# Designing a nanobody against a bacterial cupin domain

The target is a bacterial protein containing a cupin type-2 domain, and the sequence used here may represent only that domain.

Target sequence: MIINPEEVPIQNSTNYPDEFKSIVAGRFRQRLGNFAGLTNFGVNLVKLTPGSASALRHWHSSQDEFIYIVEGELTLITDAGEEILTPGMAAGFPKNEANGHHLVNRSTQDAVYLEVGDRSNNDTAYYPDEDLIAKPSDDGKSTIFTRKDGTSYD

The site includes a helical stretch (D18 to I23), loops bearing P50, G51, R106, T108 and D129, and strand residues such as I77, E82 and H102. The binder is a nanobody of 123 residues, numbered sequentially rather than by an antibody convention.

Starting design: QVQLQESGGGLVQAGGSLRLSCTTSGLTSELLNVSWFRQAPGEEREFVGAIIVVTGNTDYADSVKGRFTISRDNAKNTFYLQMNSLKTEDTAVYYCAAVVLSRGPPFRVSAYWGQGTQVTVSS

Predicted starting complex, target first:
């Protein structure tokens, strides 16, 4: 199926607990994979406005992640430090590698990247900088956020 | 440590205006953006608008676009939300938030929130 980006809804929402929502306030996501009916992995085209992050810094137990910079300039932050990525550069994050990562737009212009992540019913997301863990719901259709001691954010 | 304080909330009739203020202090790290959120009873916080600190550019939720304006007073480290043509659906607690990048290592992006200020729009 050919995807015309103009037909794909833009989402600016997040399921993060309220205290973390501002981190991704300037993230605008088009779910290209879902629009085309893909189910084994997500493919999203993401715009980050200046001062915005792609996510809380995180890593996955069971999900491989891949990103590709389309436009602008983004800072990749990992456990090893920071690296500026420009168009044509890419990064991959293997599952079960405890290397927290995310992108931050520290430039003065919007940036665009492609993100790809596989889908697993048993994936846990870990957040090195926050008292936060994300796990799948029992039916696998949603994400449950808790503190690291297991208590709920609600 | 970063602290934010909102002020300027209150009771206003529909069609009226209010200006909210967010005063920032303790900024020892890079301030990336300042945003406004609101929360009506029984609802999740929703995005209202943001100002990108380095460019001064602003962005707004569709529900408030054209009615609300965010600005900054550089001399006072104060950010404003000018709310015009208020509707009863704008009734909420309004929060300002700052997204900050700390100097590393480790480099850390964090959010800081104010206590909130109540805006009530009567019909």
């Amino acid at each position: 199926m050919i995807i015309n980006p103009e037909e794909v809804p833009i989402q600016n929402s997040t399921n993060y607990p309220d205290e973390f929502k501002s981190i991704v306030a300037g993230r605008f996501r088009q779910r290209l994979g879902n629009f085309a009916g893909l189910t084994n992995f997500g493919v999203n085209l993401v715009k980050l406005t200046p001062g915005s992050a792609s996510a809380l810094r995180h890593w996955h137990s069971s999900q491989d992640e891949f990103i590709y910079i389309v436009e602008g300039e983004l800072t990749l932050i990992t456990d090893a430090g920071e690296e500026i990525l420009t168009p044509g550069m890419a990064a991959g994050f293997p599952k079960n590698e405890a290397n927290g990562h995310h992108l931050v737009n520290r430039s003065t212009q919007d940036a665009v990247y492609l993100e790809v992540g596989d889908r697993s019913n048993n994936d846990t997301a870990y957040y090195p900088d926050e008292d936060l863990i994300a796990k799948p719901s029992d039916d696998g259709k949603s994400t449950i956020f808790t503190r690291k001691d297991g208590t709920s954010y609600d | 440590q970063v602290q934010l304080q909102e002020s300027g909330g209150g009771l206003v009739q529909a069609g009226g205006s209010l200006r909210l203020s967010c005063t920032t202090s303790g900024l020892t790290s890079e301030l990336l953006n300042v945003s406004w959120f609101r929360q009506a009873p029984g609802e999740e916080r929703e995005f209202v608008g943001a100002i990108i600190v380095v460019t001064g550019n602003t962005d707004y939720a569709d529900s408030v676009k054209g009615r609300f304006t965010i600005s900054r007073d550089n001399a006072k480290n104060t950010f404003y939300l000018q709310m015009n043509s208020l509707k009863t659906e704008d009734t909420a607690v309004y929060y300002c938030a700052a997204v900050v990048l700390s100097r590393g290592p480790p480099f850390r992006v964090s959010a800081y929130w104010g206590q909130g200020t109540q805006v009530t729009v009567s019909s």

In this design, CDR1 and CDR2 meet the target's loops around G51 and T108, CDR3 reaches from I23 across to E82 and D129, and framework residues cover the helix. All structures and outcomes below are computed, and none comes from a binding experiment. Each variant is made from, and compared with, the best design so far, called the parent. Changes always refer to binder residues.

## 1. L32T+F107N

The L32T+F107N variant is predicted to bind far less avidly than the parent. In the parent, L32 of CDR1 rests against the target's G51, and F107 of CDR3 lies over G81 and E82. Both replacements are smaller and more polar, which may remove useful nonpolar surface. The variant has no reliable modelled arrangement on the target, so new contacts cannot be read.

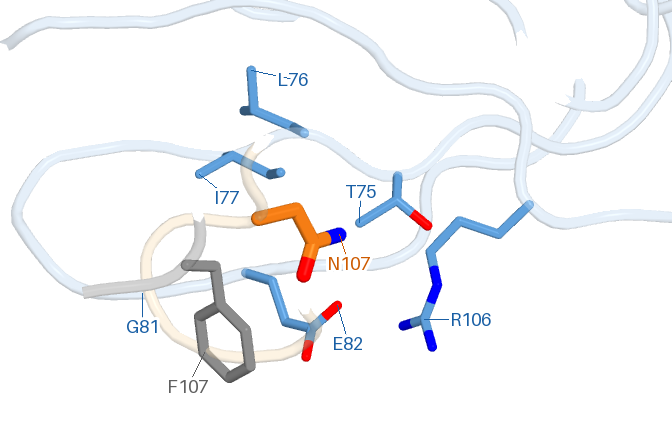
F107N overlaid on the parent's pose near target I77, G81, E82 and R106, with the old side chain gray, the new one orange and target residues blue. The close-ups each come from a single predicted structure, whose polar contacts are dashed; the text counts only contacts that most of the models share.

## 2. N33K+D59Q

In the N33K+D59Q variant, predicted recognition of the target is much poorer. The parent's N33, in CDR1, hydrogen bonds to the backbone of target G51, while D59 in CDR2 only grazes F28. A long, charged lysine may be unable to reproduce the short amide's bond. However, the variant cannot be placed with confidence, and the two changes are not separated.

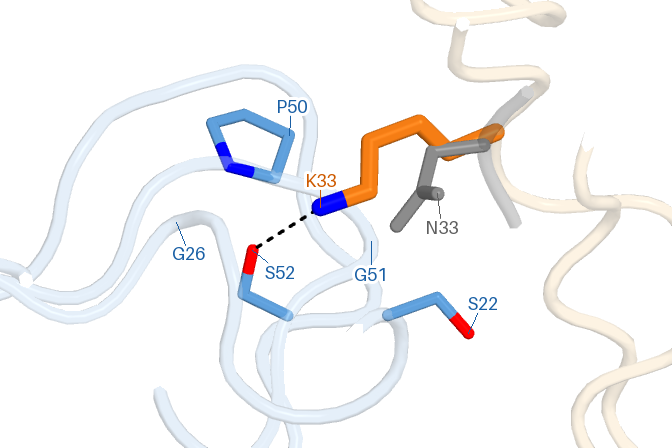
N33K beside target P50, G51 and S52.

## 3. I52P

Here I52P is examined, and predicted binding is greatly enhanced by it. This CDR2 position packs against the target's P50 both before and after, so the contacts alone do not explain the gain. Proline restricts the backbone and may hold the loop in a suitable shape. This variant becomes the parent.

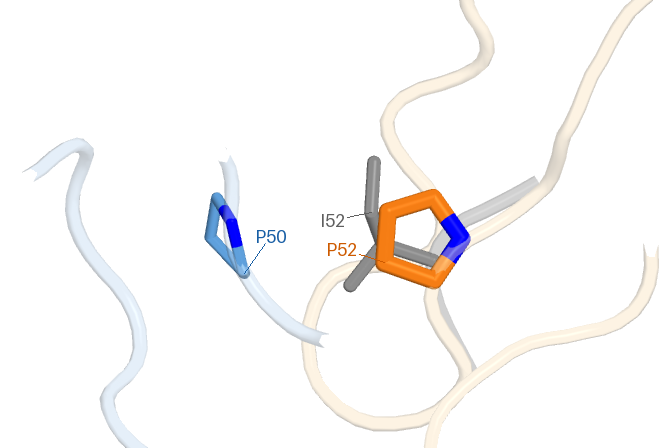
I52P next to target P50.

## 4. L32Y+L101R

Upon L32Y+L101R, the complex is expected to form far less readily. The parent's L32 contacts target G51, and its L101, in CDR3, leans on target R106. Tyrosine may be awkward in the leucine's place, and arginine at 101 would bring like charges together. Both ideas are inferences, since no dependable model of the complex emerges.

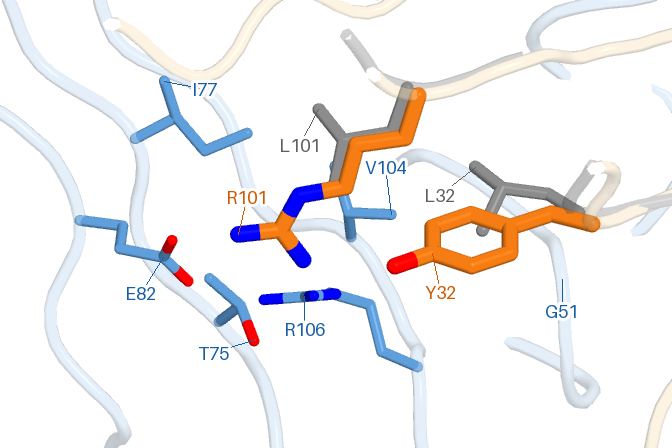
L32Y+L101R overlaid on the parent's pose near target G51, I77, E82 and R106.

## 5. F107Y+R108K

The F107Y+R108K variant is predicted to bind more avidly than the parent. Y107 keeps the contacts that the parent's phenylalanine makes with target I77, G81 and E82, and adds a hydroxyl that may suit this partly polar surface. Next door in CDR3, K108 still packs against target D129 but trades arginine's salt bridge for a hydrogen bond to its backbone. Neither change can be credited alone, and both are carried forward.

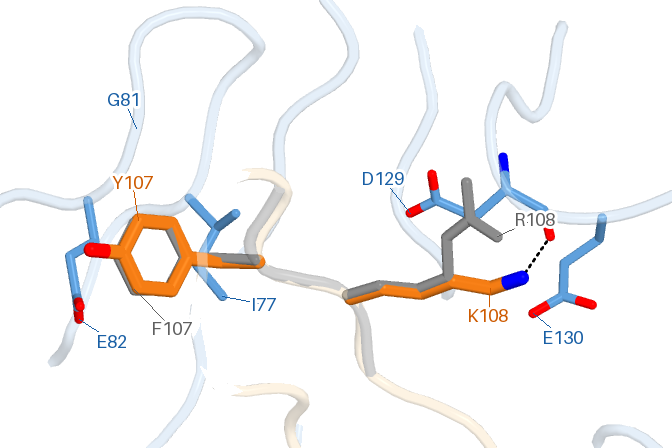
F107Y+R108K with target I77, G81, E82, D129 and E130.

## 6. L32H

In the L32H variant, predicted recognition is far poorer. The parent's leucine lies against target G51, whereas with histidine the binder has no trustworthy placement. This single change shows that position 32 is sensitive in its own right. Glycine has no side chain, and its exposed backbone may be better covered by an aliphatic group than by a polar ring.

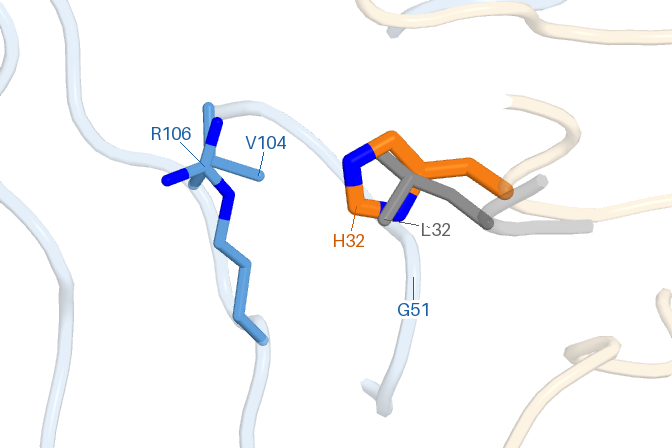
L32H near target G51, V104 and R106.

## 7. L101I+Y107W

With L101I+Y107W, predicted binding is greatly diminished. Where L101 packs against target R106, the β-branched isoleucine only brushes R106 and I77. W107 keeps I77 and E82 but loses G81. New contacts from binder F47 to target N12 and from binder D59 to target F28 do not compensate, suggesting that shape in CDR3 matters more than hydrophobicity alone.

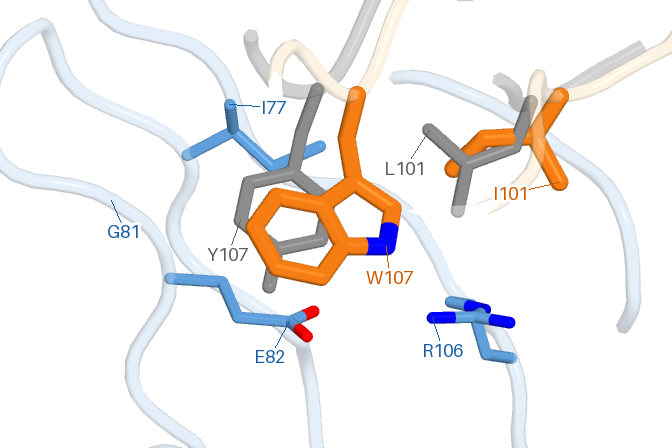
L101I+Y107W beside target I77, G81, E82 and R106.

## 8. L101N+Y107L

Upon L101N+Y107L, the complex is expected to form much less readily. The small, polar N101 scarcely reaches target R106, and L107, like tryptophan, holds I77 and E82 but not G81. Binder D59 and V109 gain packing against target F28 and V104, respectively. Again, added contacts elsewhere seem unable to offset a looser fit at 101 and 107.

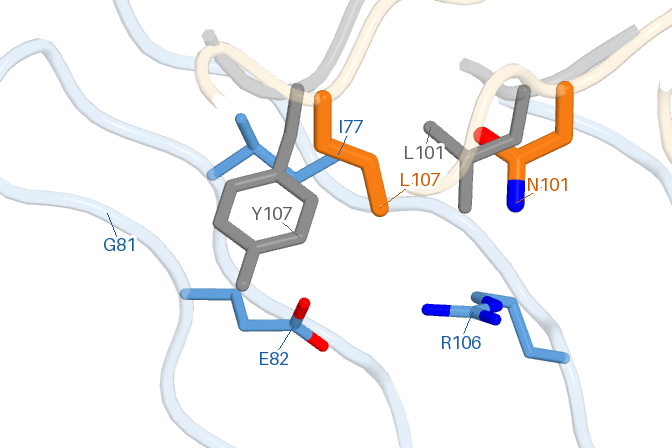
L101N+Y107L beside target I77, G81, E82 and R106.

## 9. L32Q+Y107H

The L32Q+Y107H variant is predicted to bind far less avidly than the parent. Q32 still touches target G51, but H107 gives up I77, G81 and E82 and hydrogen bonds to R106. The salt bridge from binder E30 to R106 disappears. In the framework, R45 gains a salt bridge to target D18, and F47 picks up N12 and F28. The interface thus appears rearranged at the expense of the CDR contacts.

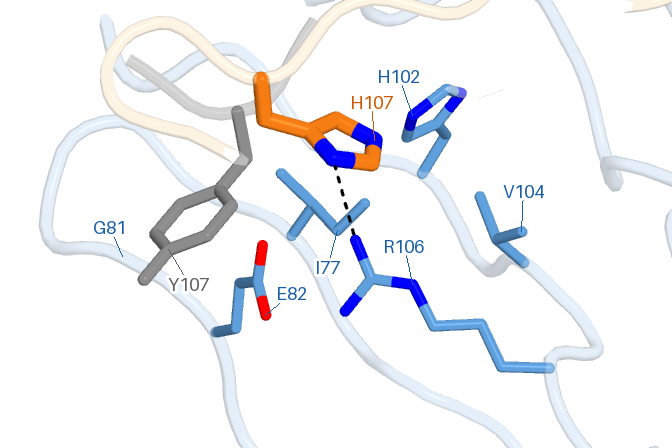
Y107H among target I77, G81, E82, H102 and R106.

## 10. A97F+S110A

In the A97F+S110A variant, predicted recognition is much poorer. These CDR3 positions sit at the edge of the target's helix, A97 just reaching S22 and S110 just reaching I23. A slight contact need not mean spare room: phenylalanine may crowd the helix or disturb the base of the loop. With no credible model of the complex, the cause remains open.

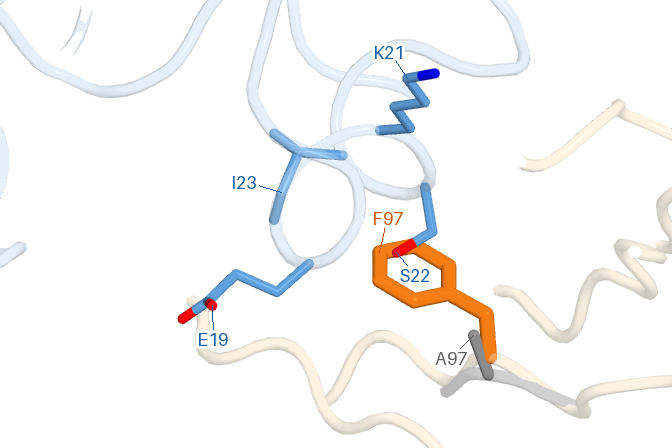
A97F overlaid on the parent's pose near target E19, K21, S22 and I23.

## 11. P52I+Y107F

Here two earlier changes are reversed, as P52I+Y107F, and predicted binding is sharply diminished. I52 still meets target P50, while F107 keeps G81 and E82 but loses I77. Binder R45 also loses its backbone hydrogen bond with target K21, and F47 leaves target A25. The result agrees with the value of proline in variant 3, although position 107 may contribute.

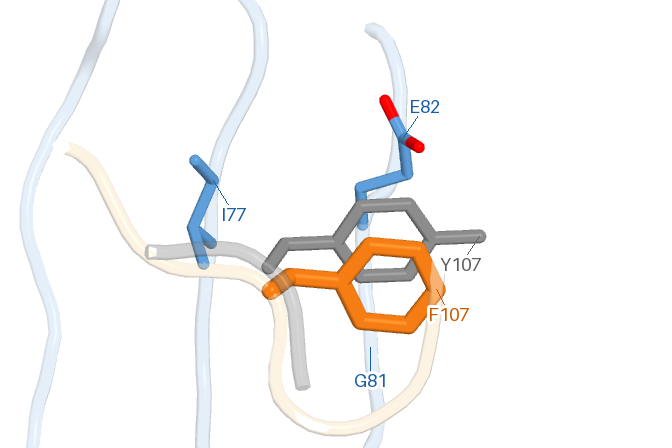
Y107F beside target I77, G81 and E82.

## 12. Y107F+V109I

Upon Y107F+V109I, the complex is expected to form less readily. The larger I109, in CDR3, adds target I23 and V104 to valine's contact with H102, but F107 retains only E82. The extra bulk may displace the ring, or the tyrosine hydroxyl may itself matter. This pair cannot distinguish the two.

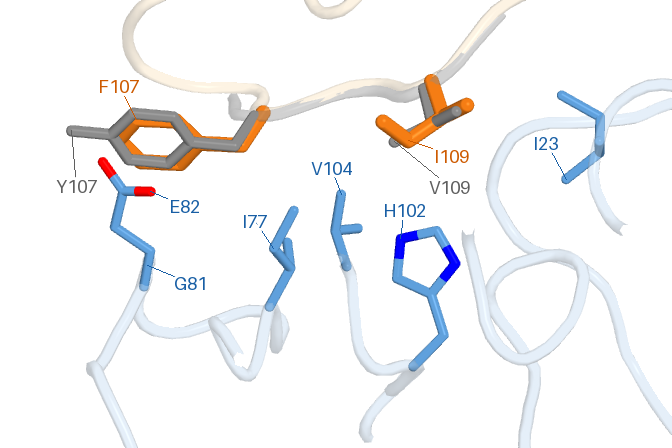
Y107F+V109I with target I23, I77, G81, E82, H102 and V104.

## 13. L32Q

The L32Q variant is predicted to bind far less avidly than the parent. Although glutamine reaches target G51 in variant 9, on its own it yields no convincing placement. Threonine, tyrosine, histidine and glutamine all bring polar groups to position 32, so a preference for leucine's nonpolar surface fits every case.

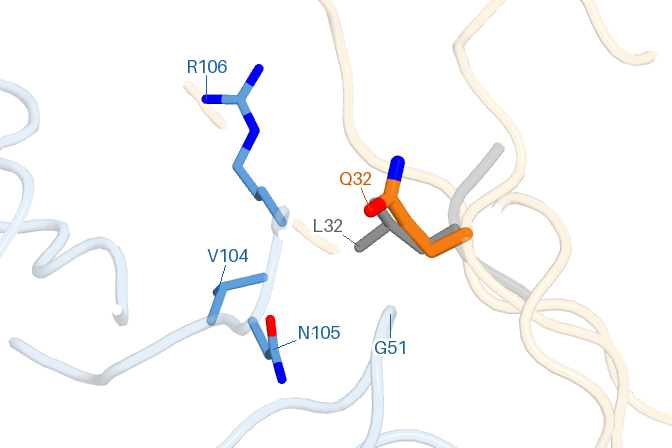
L32Q near target G51, V104, N105 and R106.

## 14. D59N+L101Y

In the D59N+L101Y variant, predicted recognition is better. Y101 preserves leucine's packing against target R106, extends to I77 and hydrogen bonds to E82. Binder R103 also gains a salt bridge to E82. Position 59 loses its charge and stays peripheral, grazing target T49 before and F28 after. The contacts point to tyrosine, whose ring and hydroxyl suit this mixed surface, but its effect is not isolated. Both changes are carried forward.

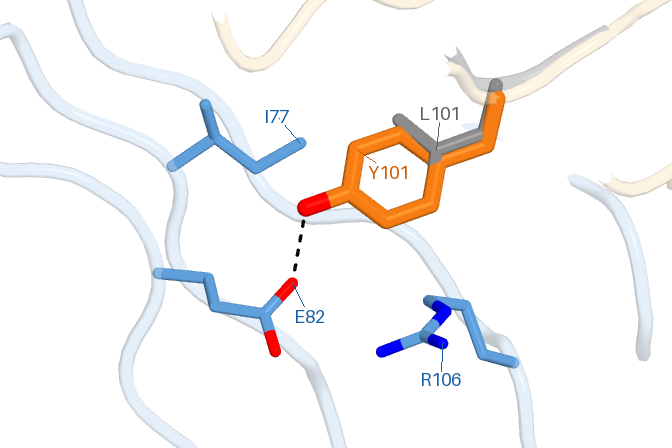
L101Y with target I77, E82 and R106.

## 15. V99I

Here V99I is examined, and predicted binding is essentially unaffected. Either side chain at this CDR3 position packs against target S22 and I23, so the extra methyl group seems to be tolerated without benefit. Binder V109 gains a contact with target V104, but the parent is retained.

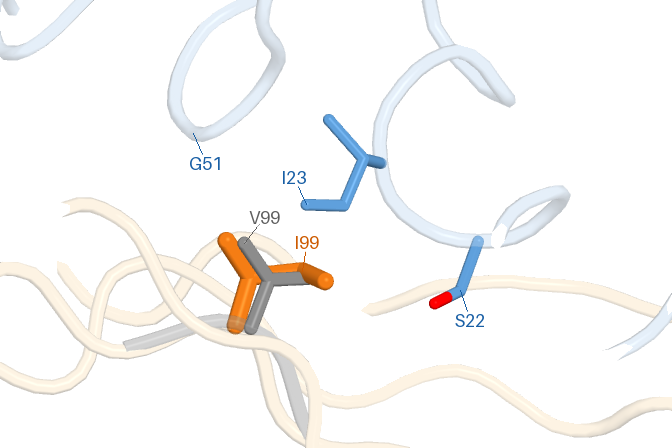
V99I near target S22, I23 and G51.

## What the target asks of a binder

The best design is variant 14, which carries I52P+D59N+L101Y+F107Y+R108K. It has a confidently modelled interface and is predicted to bind far better than the starting design.

Final design: QVQLQESGGGLVQAGGSLRLSCTTSGLTSELLNVSWFRQAPGEEREFVGAIPVVTGNTNYADSVKGRFTISRDNAKNTFYLQMNSLKTEDTAVYYCAAVVYSRGPPYKVSAYWGQGTQVTVSS

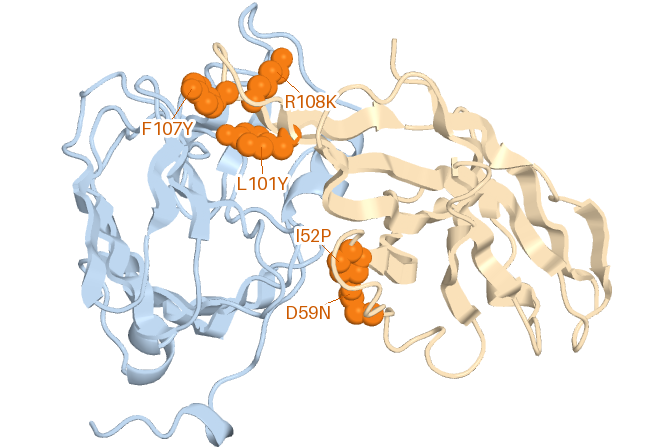
The final complex, with the target pale blue, the binder pale orange and side chains that differ from the start as orange spheres.

The predictions favor leucine at binder position 32 against target G51, and proline at 52 against P50. These preferences are the firmest, since they rest on single changes. Paired changes support tyrosines at 101 and 107, over the surface formed by target I77, G81, E82 and R106. They also support keeping N33 for its bond to the G51 backbone and accepting lysine at 108 beside D129. Position 99 takes either valine or isoleucine.

Around these positions, the modelled interface includes salt bridges from binder E30 to target R106 and from binder R103 to target E82. Framework residues F37, R45 and W113 cover the target's helix, though their importance is untested.

The predictions disfavor polar residues at 32 and, less certainly, a positive charge at 101, a large ring at 97, and replacements at 101 or 107 that loosen their packing. Extra contacts elsewhere do not make up for a poor fit at these positions.